The target is a DUF2255 family protein from Streptomycetaceae.

Target sequence: MTTPIGPVVLFDDDYHMYVLPDRASAEAWWEMPDDYALGFDALARPLRMTGEPHQVTLELSGDQSAEADLRRLVADHYQRFLPGQAPPRGSDLSEFVAGLPVEGE

Starting minibinder sequence: LRRRARAFLADLEALGLEGRSAVVAAARQLRKVIKGESSARDSRLRFAIALEKLARHLPHNPRMQAVVRRYSQ

Computed backbone of the complex, before any changes:
Amino acid sequence: MTTPIGPVVLFDDDYHMYVLPDRASAEAWWEMPDDYALGFDALARPLRMTGEPHQVTLELSGDQSAEADLRRLVADHYQRFLPGQAPPRGSDLSEFVAGLPVEGE
Amino acid sequence: LRRRARAFLADLEALGLEGRSAVVAAARQLRKVIKGESSARDSRLRFAIALEKLARHLPHNPRMQAVVRRYSQ
């Protein structure tokens, strides 16, 4: 059984990005499953969300890295919502994910 | 509820805290209430979620907590 590895990068249906430190934190953060578009774990593996309001579950929906998709969605987020800021530049996936602004402490 | 959501969103935007994910998330819930595409039950839930998100994640910001108190009634 494989579990999502933190940080977890989630996108809502307006493609706002939320970066949470682990699966449990992301599940506690997200309230309305109908607002979920897609998400990725630290290895850029896609995540699906199921459940009820305030009781959502994140699970791997595939075990292959979707790194190009993650990088594109992150870049789109910065372009749309954080003009004047640049996404992490690292060519290594772990460096890229580590540079994302994790919510909370 | 939609009129209150518009007022709440305006007060929230006036605080200028859009860099906080909790504020982004709360504002998004209020915009969905304003659009009127959710059921009455879901709209009430979204409004409550906006309040809860702000109360939980900005507990020591007195201007934000004043806004939360205003719209909790």

Every structure and every effect on binding described here is a computer prediction, not a measurement.

## Step 1: p.Ser21Asn

The binder's Ser21, in helix 2, rests against target Trp29 and hydrogen-bonds to target Glu103. Would asparagine be preferred here?

Yes, it is predicted to bind better than the start, and the edit is kept. Asn21 retains both partners, adds a hydrogen bond to target His16 and lies against target Tyr18. Its longer amide side chain probably reaches what serine cannot.

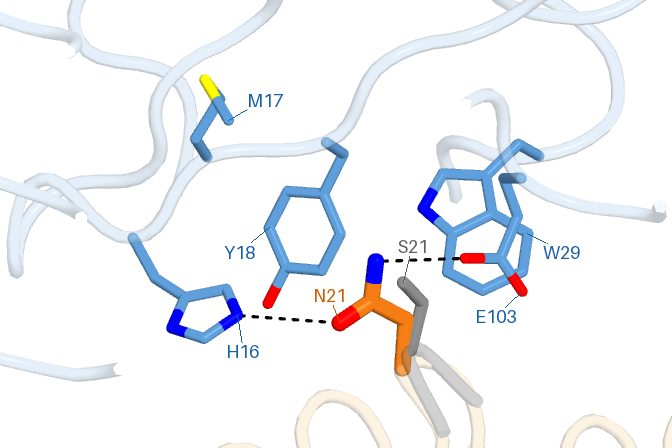
The p.Ser21Asn site, with the old side chain gray, the new one orange, and target His16, Tyr18, Trp29 and Glu103 blue. In every panel, a dashed line is a polar contact in that particular model; the discussion ignores those that don't recur across predictions.

## Step 2: p.Arg28Phe

Further along helix 2, binder Arg28 forms salt bridges with target Asp12, Asp13 and Asp14. Does binding go down with phenylalanine?

No, predicted binding stays about level, and the edit is not adopted. Phe28 lies against the same aspartates and target Asp35. Contact with its broad ring may make up for the missing salt bridges.

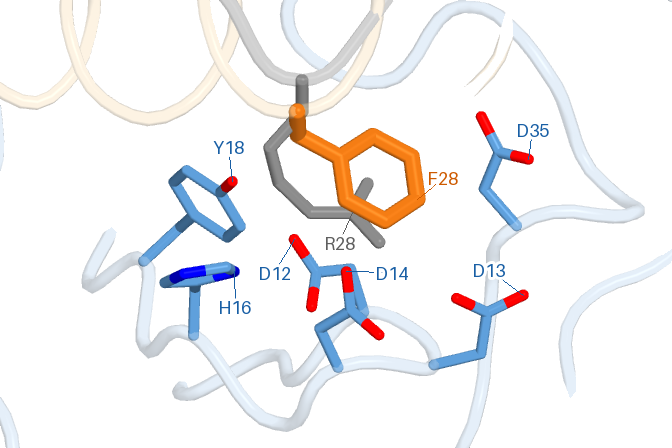
The p.Arg28Phe site beside target Asp12, Asp13, Asp14 and Asp35.

## Step 3: p.Val24Ser

Binder Val24, also in helix 2, sits against His16 on a target strand. Would we anticipate weaker binding with serine?

Yes, far weaker binding is predicted than for the best design so far, so valine stays. No reliable bound arrangement emerges to inspect, but a small polar side chain plausibly fails to replace valine's nonpolar packing.

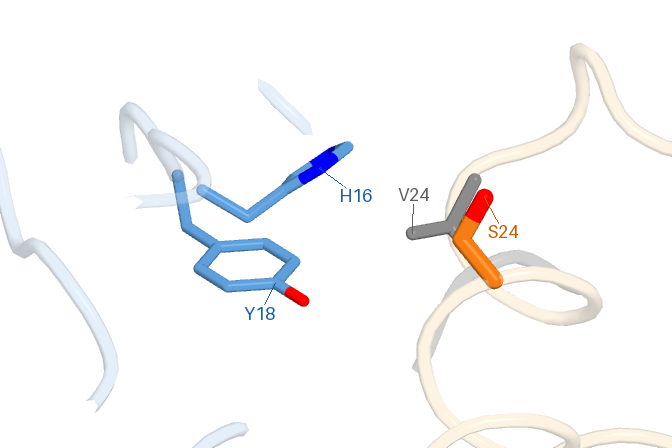
The p.Val24Ser site with target His16 and Tyr18.

## Step 4: p.Lys53Asn

In helix 3, binder Lys53 lies along target Trp29, hydrogen-bonds to its backbone and forms a salt bridge with target Glu31. Should an asparagine variant bind worse?

Yes, it is expected to bind much worse, and lysine remains. The variant cannot be placed on the target with confidence. Short, neutral asparagine presumably lacks both the reach and the charge that this site favors.

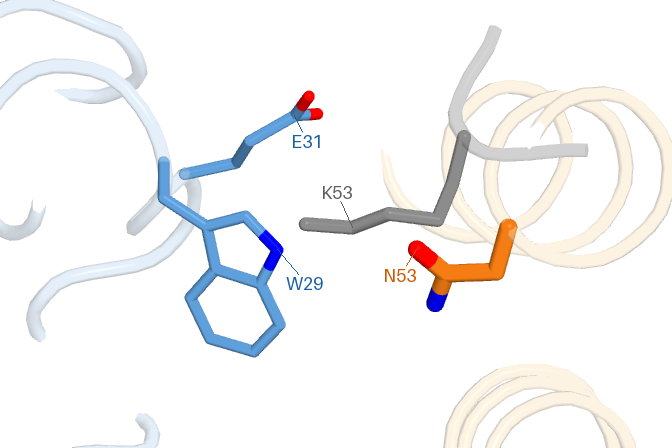
The p.Lys53Asn site with target Trp29 and Glu31.

## Step 5: p.Val24Gln and p.Ile49Glu

Binder Val24 touches target His16, while binder Ile49, in helix 3, nestles against target Glu31, Met32 and His54. With glutamine and glutamate in their respective places, would the binder hold more firmly?

No, its predicted hold is far weaker, and both edits are dropped. The modelled complex is too uncertain to read. Glu49 might repel target Glu31, and Gln24 might fit poorly, but their effects cannot be separated.

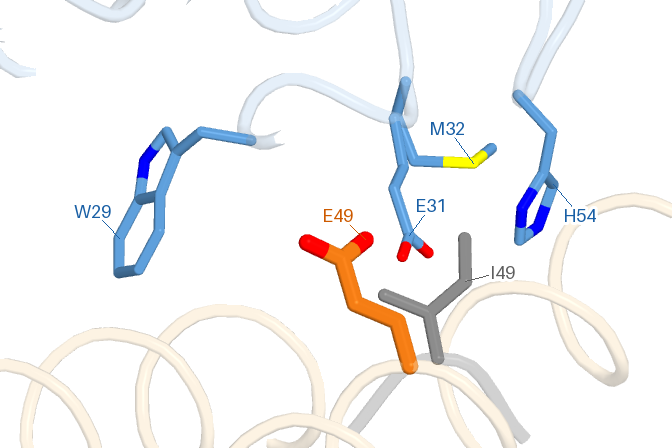
The p.Ile49Glu site among target Glu31, Met32 and His54.

## Step 6: p.Arg41Glu

Binder Arg41, in helix 3, makes no lasting contact with the target. Would a variant with glutamate, the opposite charge, be preferred over the best design so far?

Yes, it is predicted to bind better, and Glu41 is carried forward with Asn21. The glutamate has no stable target partner either, so the contacts do not explain the gain.

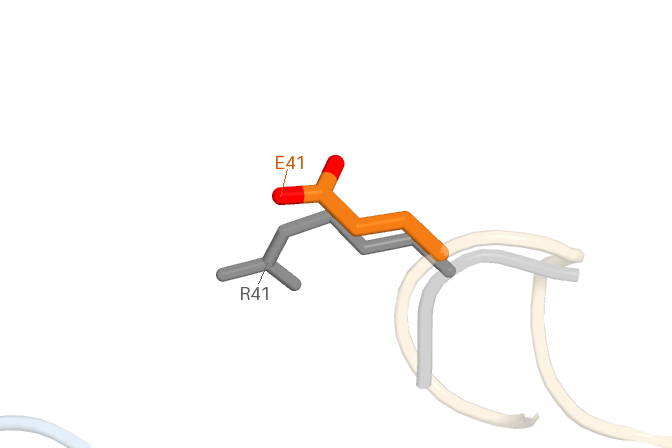
The p.Arg41Glu site, with no target residue near enough to draw.

## Step 7: p.Leu45Glu

Leu45, in the binder's helix 3, leans on Met32 and Pro53 in the target's loops. Does binding fall when it becomes glutamate?

Yes, predicted binding falls, and leucine stays. Glu45 gains a hydrogen bond to target His54 but gives up leucine's packing. The new bond apparently does not repay the loss of nonpolar contact.

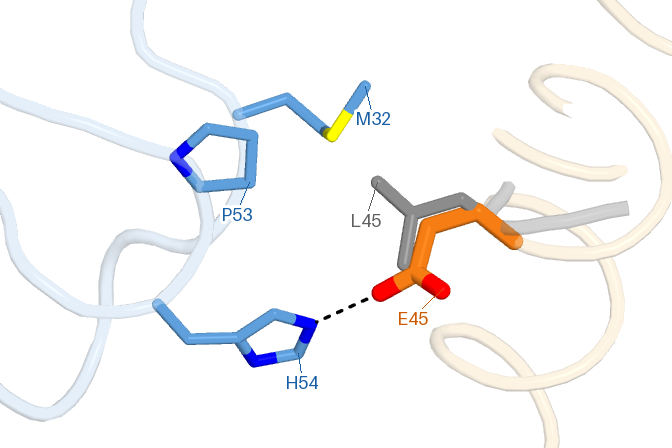
The p.Leu45Glu site with target Met32, Pro53 and His54.

## Step 8: p.Glu18Ser and p.Ile49Tyr

Glu18, in a binder loop, has no regular target partner, while binder Ile49 meets target Glu31, Met32 and His54. Would we anticipate weaker binding with serine at 18 and tyrosine at 49?

No, far better binding is predicted, and both edits are kept. Tyr49 holds isoleucine's partners and also reaches target Pro53. Binder Asp42 now touches target Met32, which binder Leu45 leaves. Binder Glu52 gains a hydrogen bond to target His54, and binder Gln29 switches its hydrogen bond from target Asp35 to Glu31.

The larger ring may fill the space between these target loops better. Ser18 makes no lasting target contact, but neither edit is tested alone, so the gain belongs to the pair.

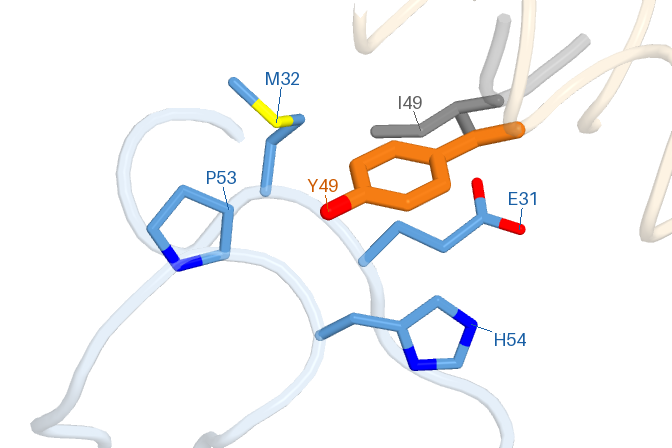
The p.Ile49Tyr site among target Glu31, Met32, Pro53 and His54.

## Step 9: p.Asn21Ser

Binder Asn21 hydrogen-bonds to target His16 and Glu103 and touches target Tyr18 and Trp29. Would the binder, as it now stands, hold more firmly with serine restored?

No, the modelled hold is weaker, so asparagine remains. Ser21 keeps only target Trp29 and Glu103, again suggesting that reaching His16 and Tyr18 matters.

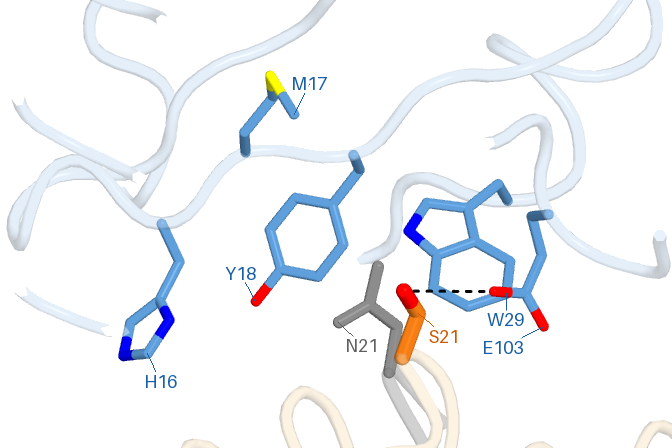
The p.Asn21Ser site with target His16, Tyr18, Trp29 and Glu103.

## Step 10: p.Arg6Glu

Arg6, in the binder's helix 1, has no persistent contact with the target. Would glutamate be preferred?

No, neither version is predicted to bind appreciably better, and arginine stays. Glu6 also finds no stable partner. Compare step 6: simply making the binder more negative seems insufficient to improve it.

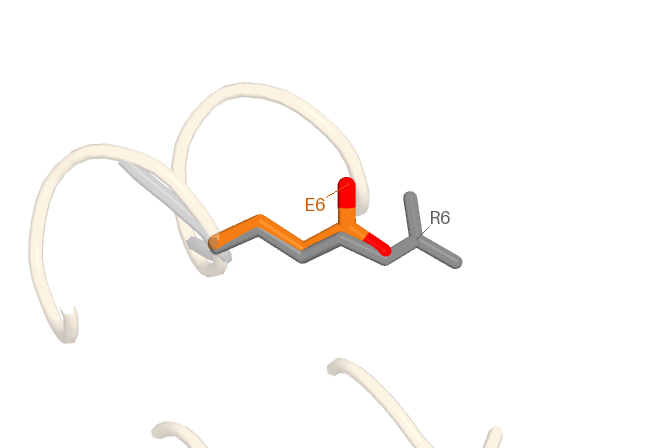
The p.Arg6Glu site, with no target residue close enough to show.

## Step 11: p.Ala40Pro

Binder Ala40, in helix 3, does not consistently touch the target. Does binding drop with proline?

No, computed binding is about unchanged, and the edit is left out. Pro40 makes no lasting target contact either. Proline often disrupts helices, but this position appears to tolerate it.

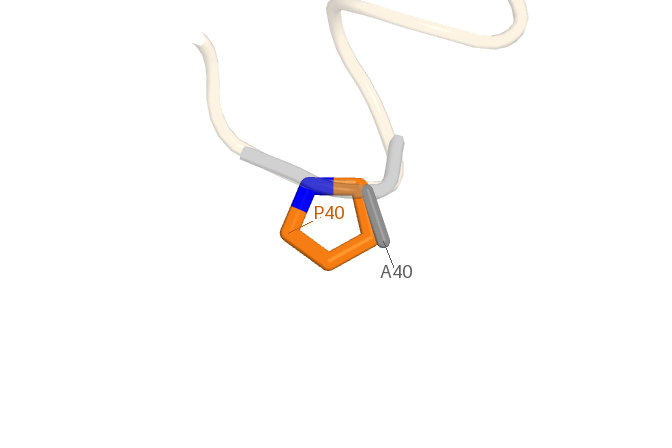
The p.Ala40Pro site, with no target residue within drawing range.

## Step 12: p.Arg28Glu and p.Glu52Gln

Binder Arg28 pairs with target Asp12, Asp13 and Asp14, and binder Glu52, in helix 3, hydrogen-bonds to target His54. Would we anticipate weaker binding with glutamate at 28 and glutamine at 52?

Yes, far weaker binding is predicted, and neither edit survives. No trustworthy complex emerges. Since neutral phenylalanine is tolerated at 28, repulsion from the aspartates is a likelier cause than lost salt bridges alone, though Gln52 may contribute.

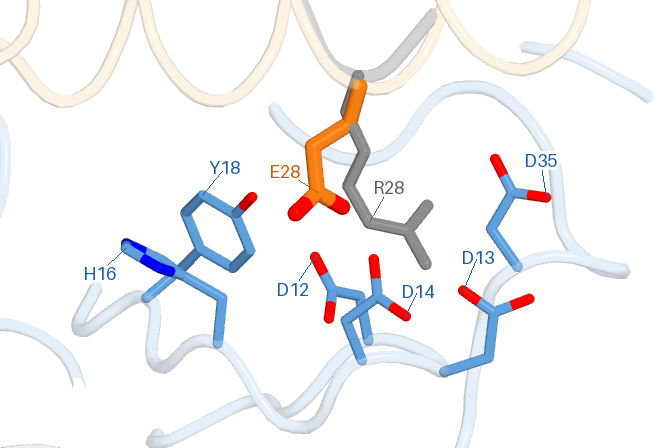
The p.Arg28Glu site, with the variant overlaid on the earlier design's pose, near target Asp12, Asp13, Asp14 and Asp35.

## Step 13: p.Gln29Lys

Gln29, in the binder's helix 2, hydrogen-bonds to target Glu31. Should a lysine variant bind worse than the best design so far?

No, it is expected to bind about equally, and glutamine stays. Lys29 rests against target Glu31 and forms a salt bridge with it. Trading one polar interaction for another with the same partner may bring little net benefit.

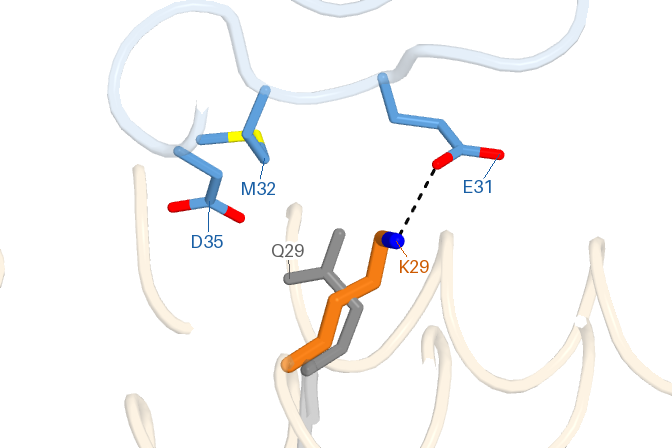
The p.Gln29Lys site with target Glu31, Met32 and Asp35.

## Step 14: p.Val24Ser and p.Lys53Arg

Binder Val24 contacts target His16, and binder Lys53 engages target Trp29 and Glu31. With serine at 24 and arginine at 53, would the binder hold more firmly?

No, the predicted hold is much looser, and the pair is discarded. Arg53 reproduces lysine's interactions, but Ser24 loses target His16, and binder Asn21 loses target His16, Tyr18 and Trp29. Given its effect alone in step 3, serine is the likely cause, perhaps because valine helps seat Asn21.

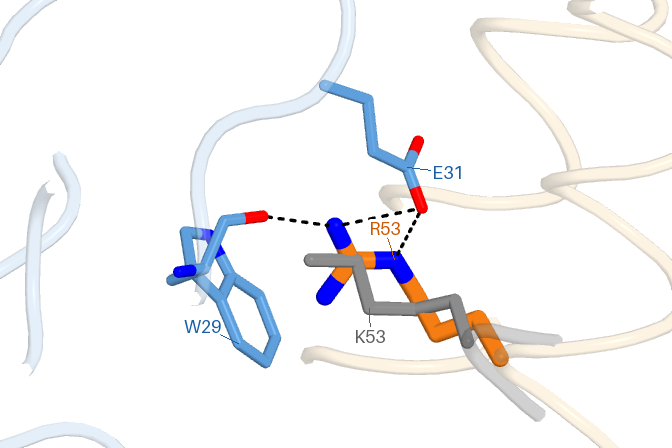
The p.Lys53Arg site with target Trp29 and Glu31.

## Step 15: p.Ala22Phe and p.Tyr49Asp

Binder Ala22, in helix 2, only grazes target Trp29 and Glu103, while binder Tyr49 spans target Glu31, Met32, Pro53 and His54. Would phenylalanine at 22 with aspartate at 49 be preferred?

No, the best design so far is predicted to bind far better, and it stands. Phe22 still only brushes the target. Asp49 retains just target Glu31, bringing like charges together, and binder Asn21 again loses target His16, Tyr18 and Trp29. Lost packing and repulsion at 49 are plausible causes, although Phe22 cannot be cleared.

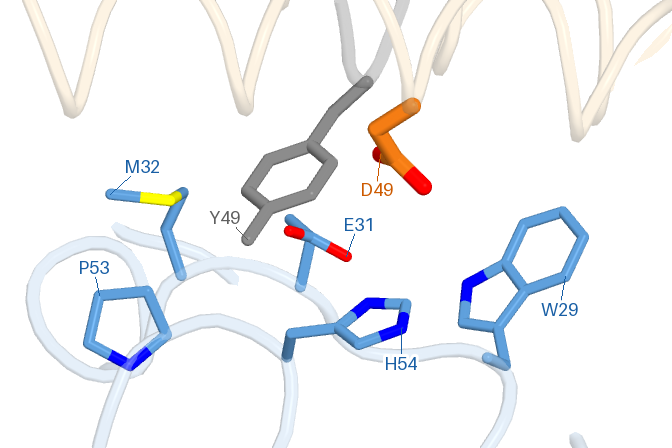
The p.Tyr49Asp site among target Glu31, Met32, Pro53 and His54.

## Step 16: p.Arg28Pro and p.His57Met

Binder Arg28 bridges to target Asp12, Asp13 and Asp14, and binder His57, in helix 3, rests on target Trp29. Does binding decline with proline at 28 and methionine at 57?

Yes, predicted binding declines steeply, and neither edit is kept. The binder's placement becomes uncertain. Proline may distort helix 2, or methionine may suit the tryptophan less well, and this step cannot tell which.

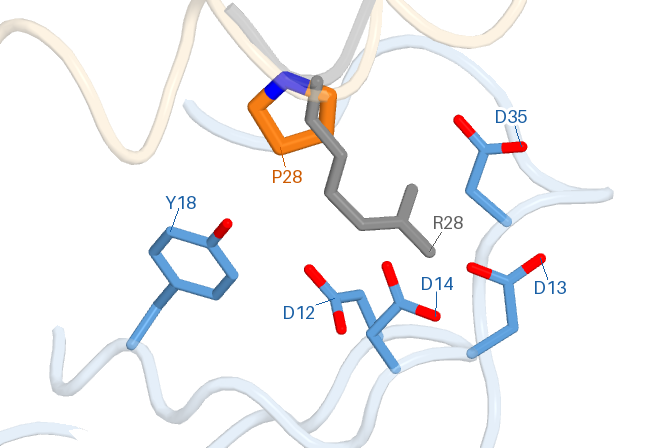
The p.Arg28Pro site, with the variant superimposed on the earlier design's pose, near target Asp12, Asp13, Asp14 and Asp35.

## What does this target want from a binder?

The best design overall comes from step 8 and carries p.Glu18Ser, p.Ser21Asn, p.Arg41Glu and p.Ile49Tyr. It is predicted to bind far better than the start, with a confidently modelled interface.

Final sequence: LRRRARAFLADLEALGLSGRNAVVAAARQLRKVIKGESSAEDSRLRFAYALEKLARHLPHNPRMQAVVRRYSQ

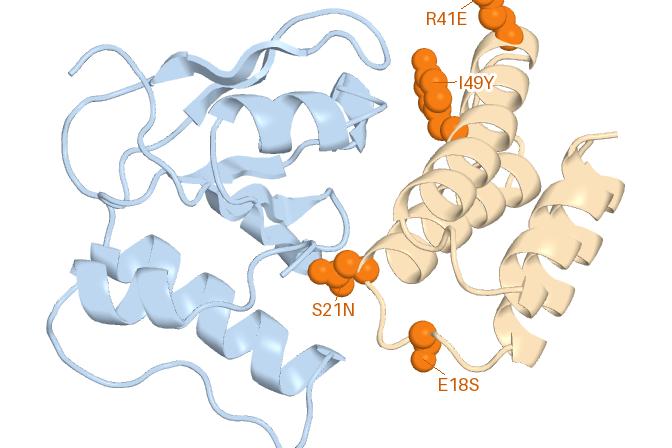
The whole final complex, with the target pale blue, the binder pale orange and side chains that differ from the start as orange spheres.

The binder's helices 2 and 3 carry the interface. On helix 2, the predictions favor asparagine at 21, linking target His16 and Glu103, and compact, nonpolar valine at 24. Binder Arg28 and Lys32 complement the target's aspartate patch, though phenylalanine serves about as well at 28. At 29, either glutamine or lysine suits target Glu31.

On helix 3, they favor nonpolar leucine at 45 and a bulky residue at 49, with tyrosine, introduced alongside Ser18, faring best against the target loops bearing Met32 and Pro53. Binder position 53 appears to need a long, positive side chain for target Trp29 and Glu31. Binder Arg46, Glu52 and His57 add contacts whose individual worth is untested, and Glu41 is favored for reasons the contacts leave open.

The predictions argue against serine at 24, asparagine at 53 and glutamate at 45. On the less direct evidence of paired edits, they also discourage acidic residues at 28 or 49 and proline at 28. Acidic as this target surface is, the predictions favor preserving close packing as well as matching its charge.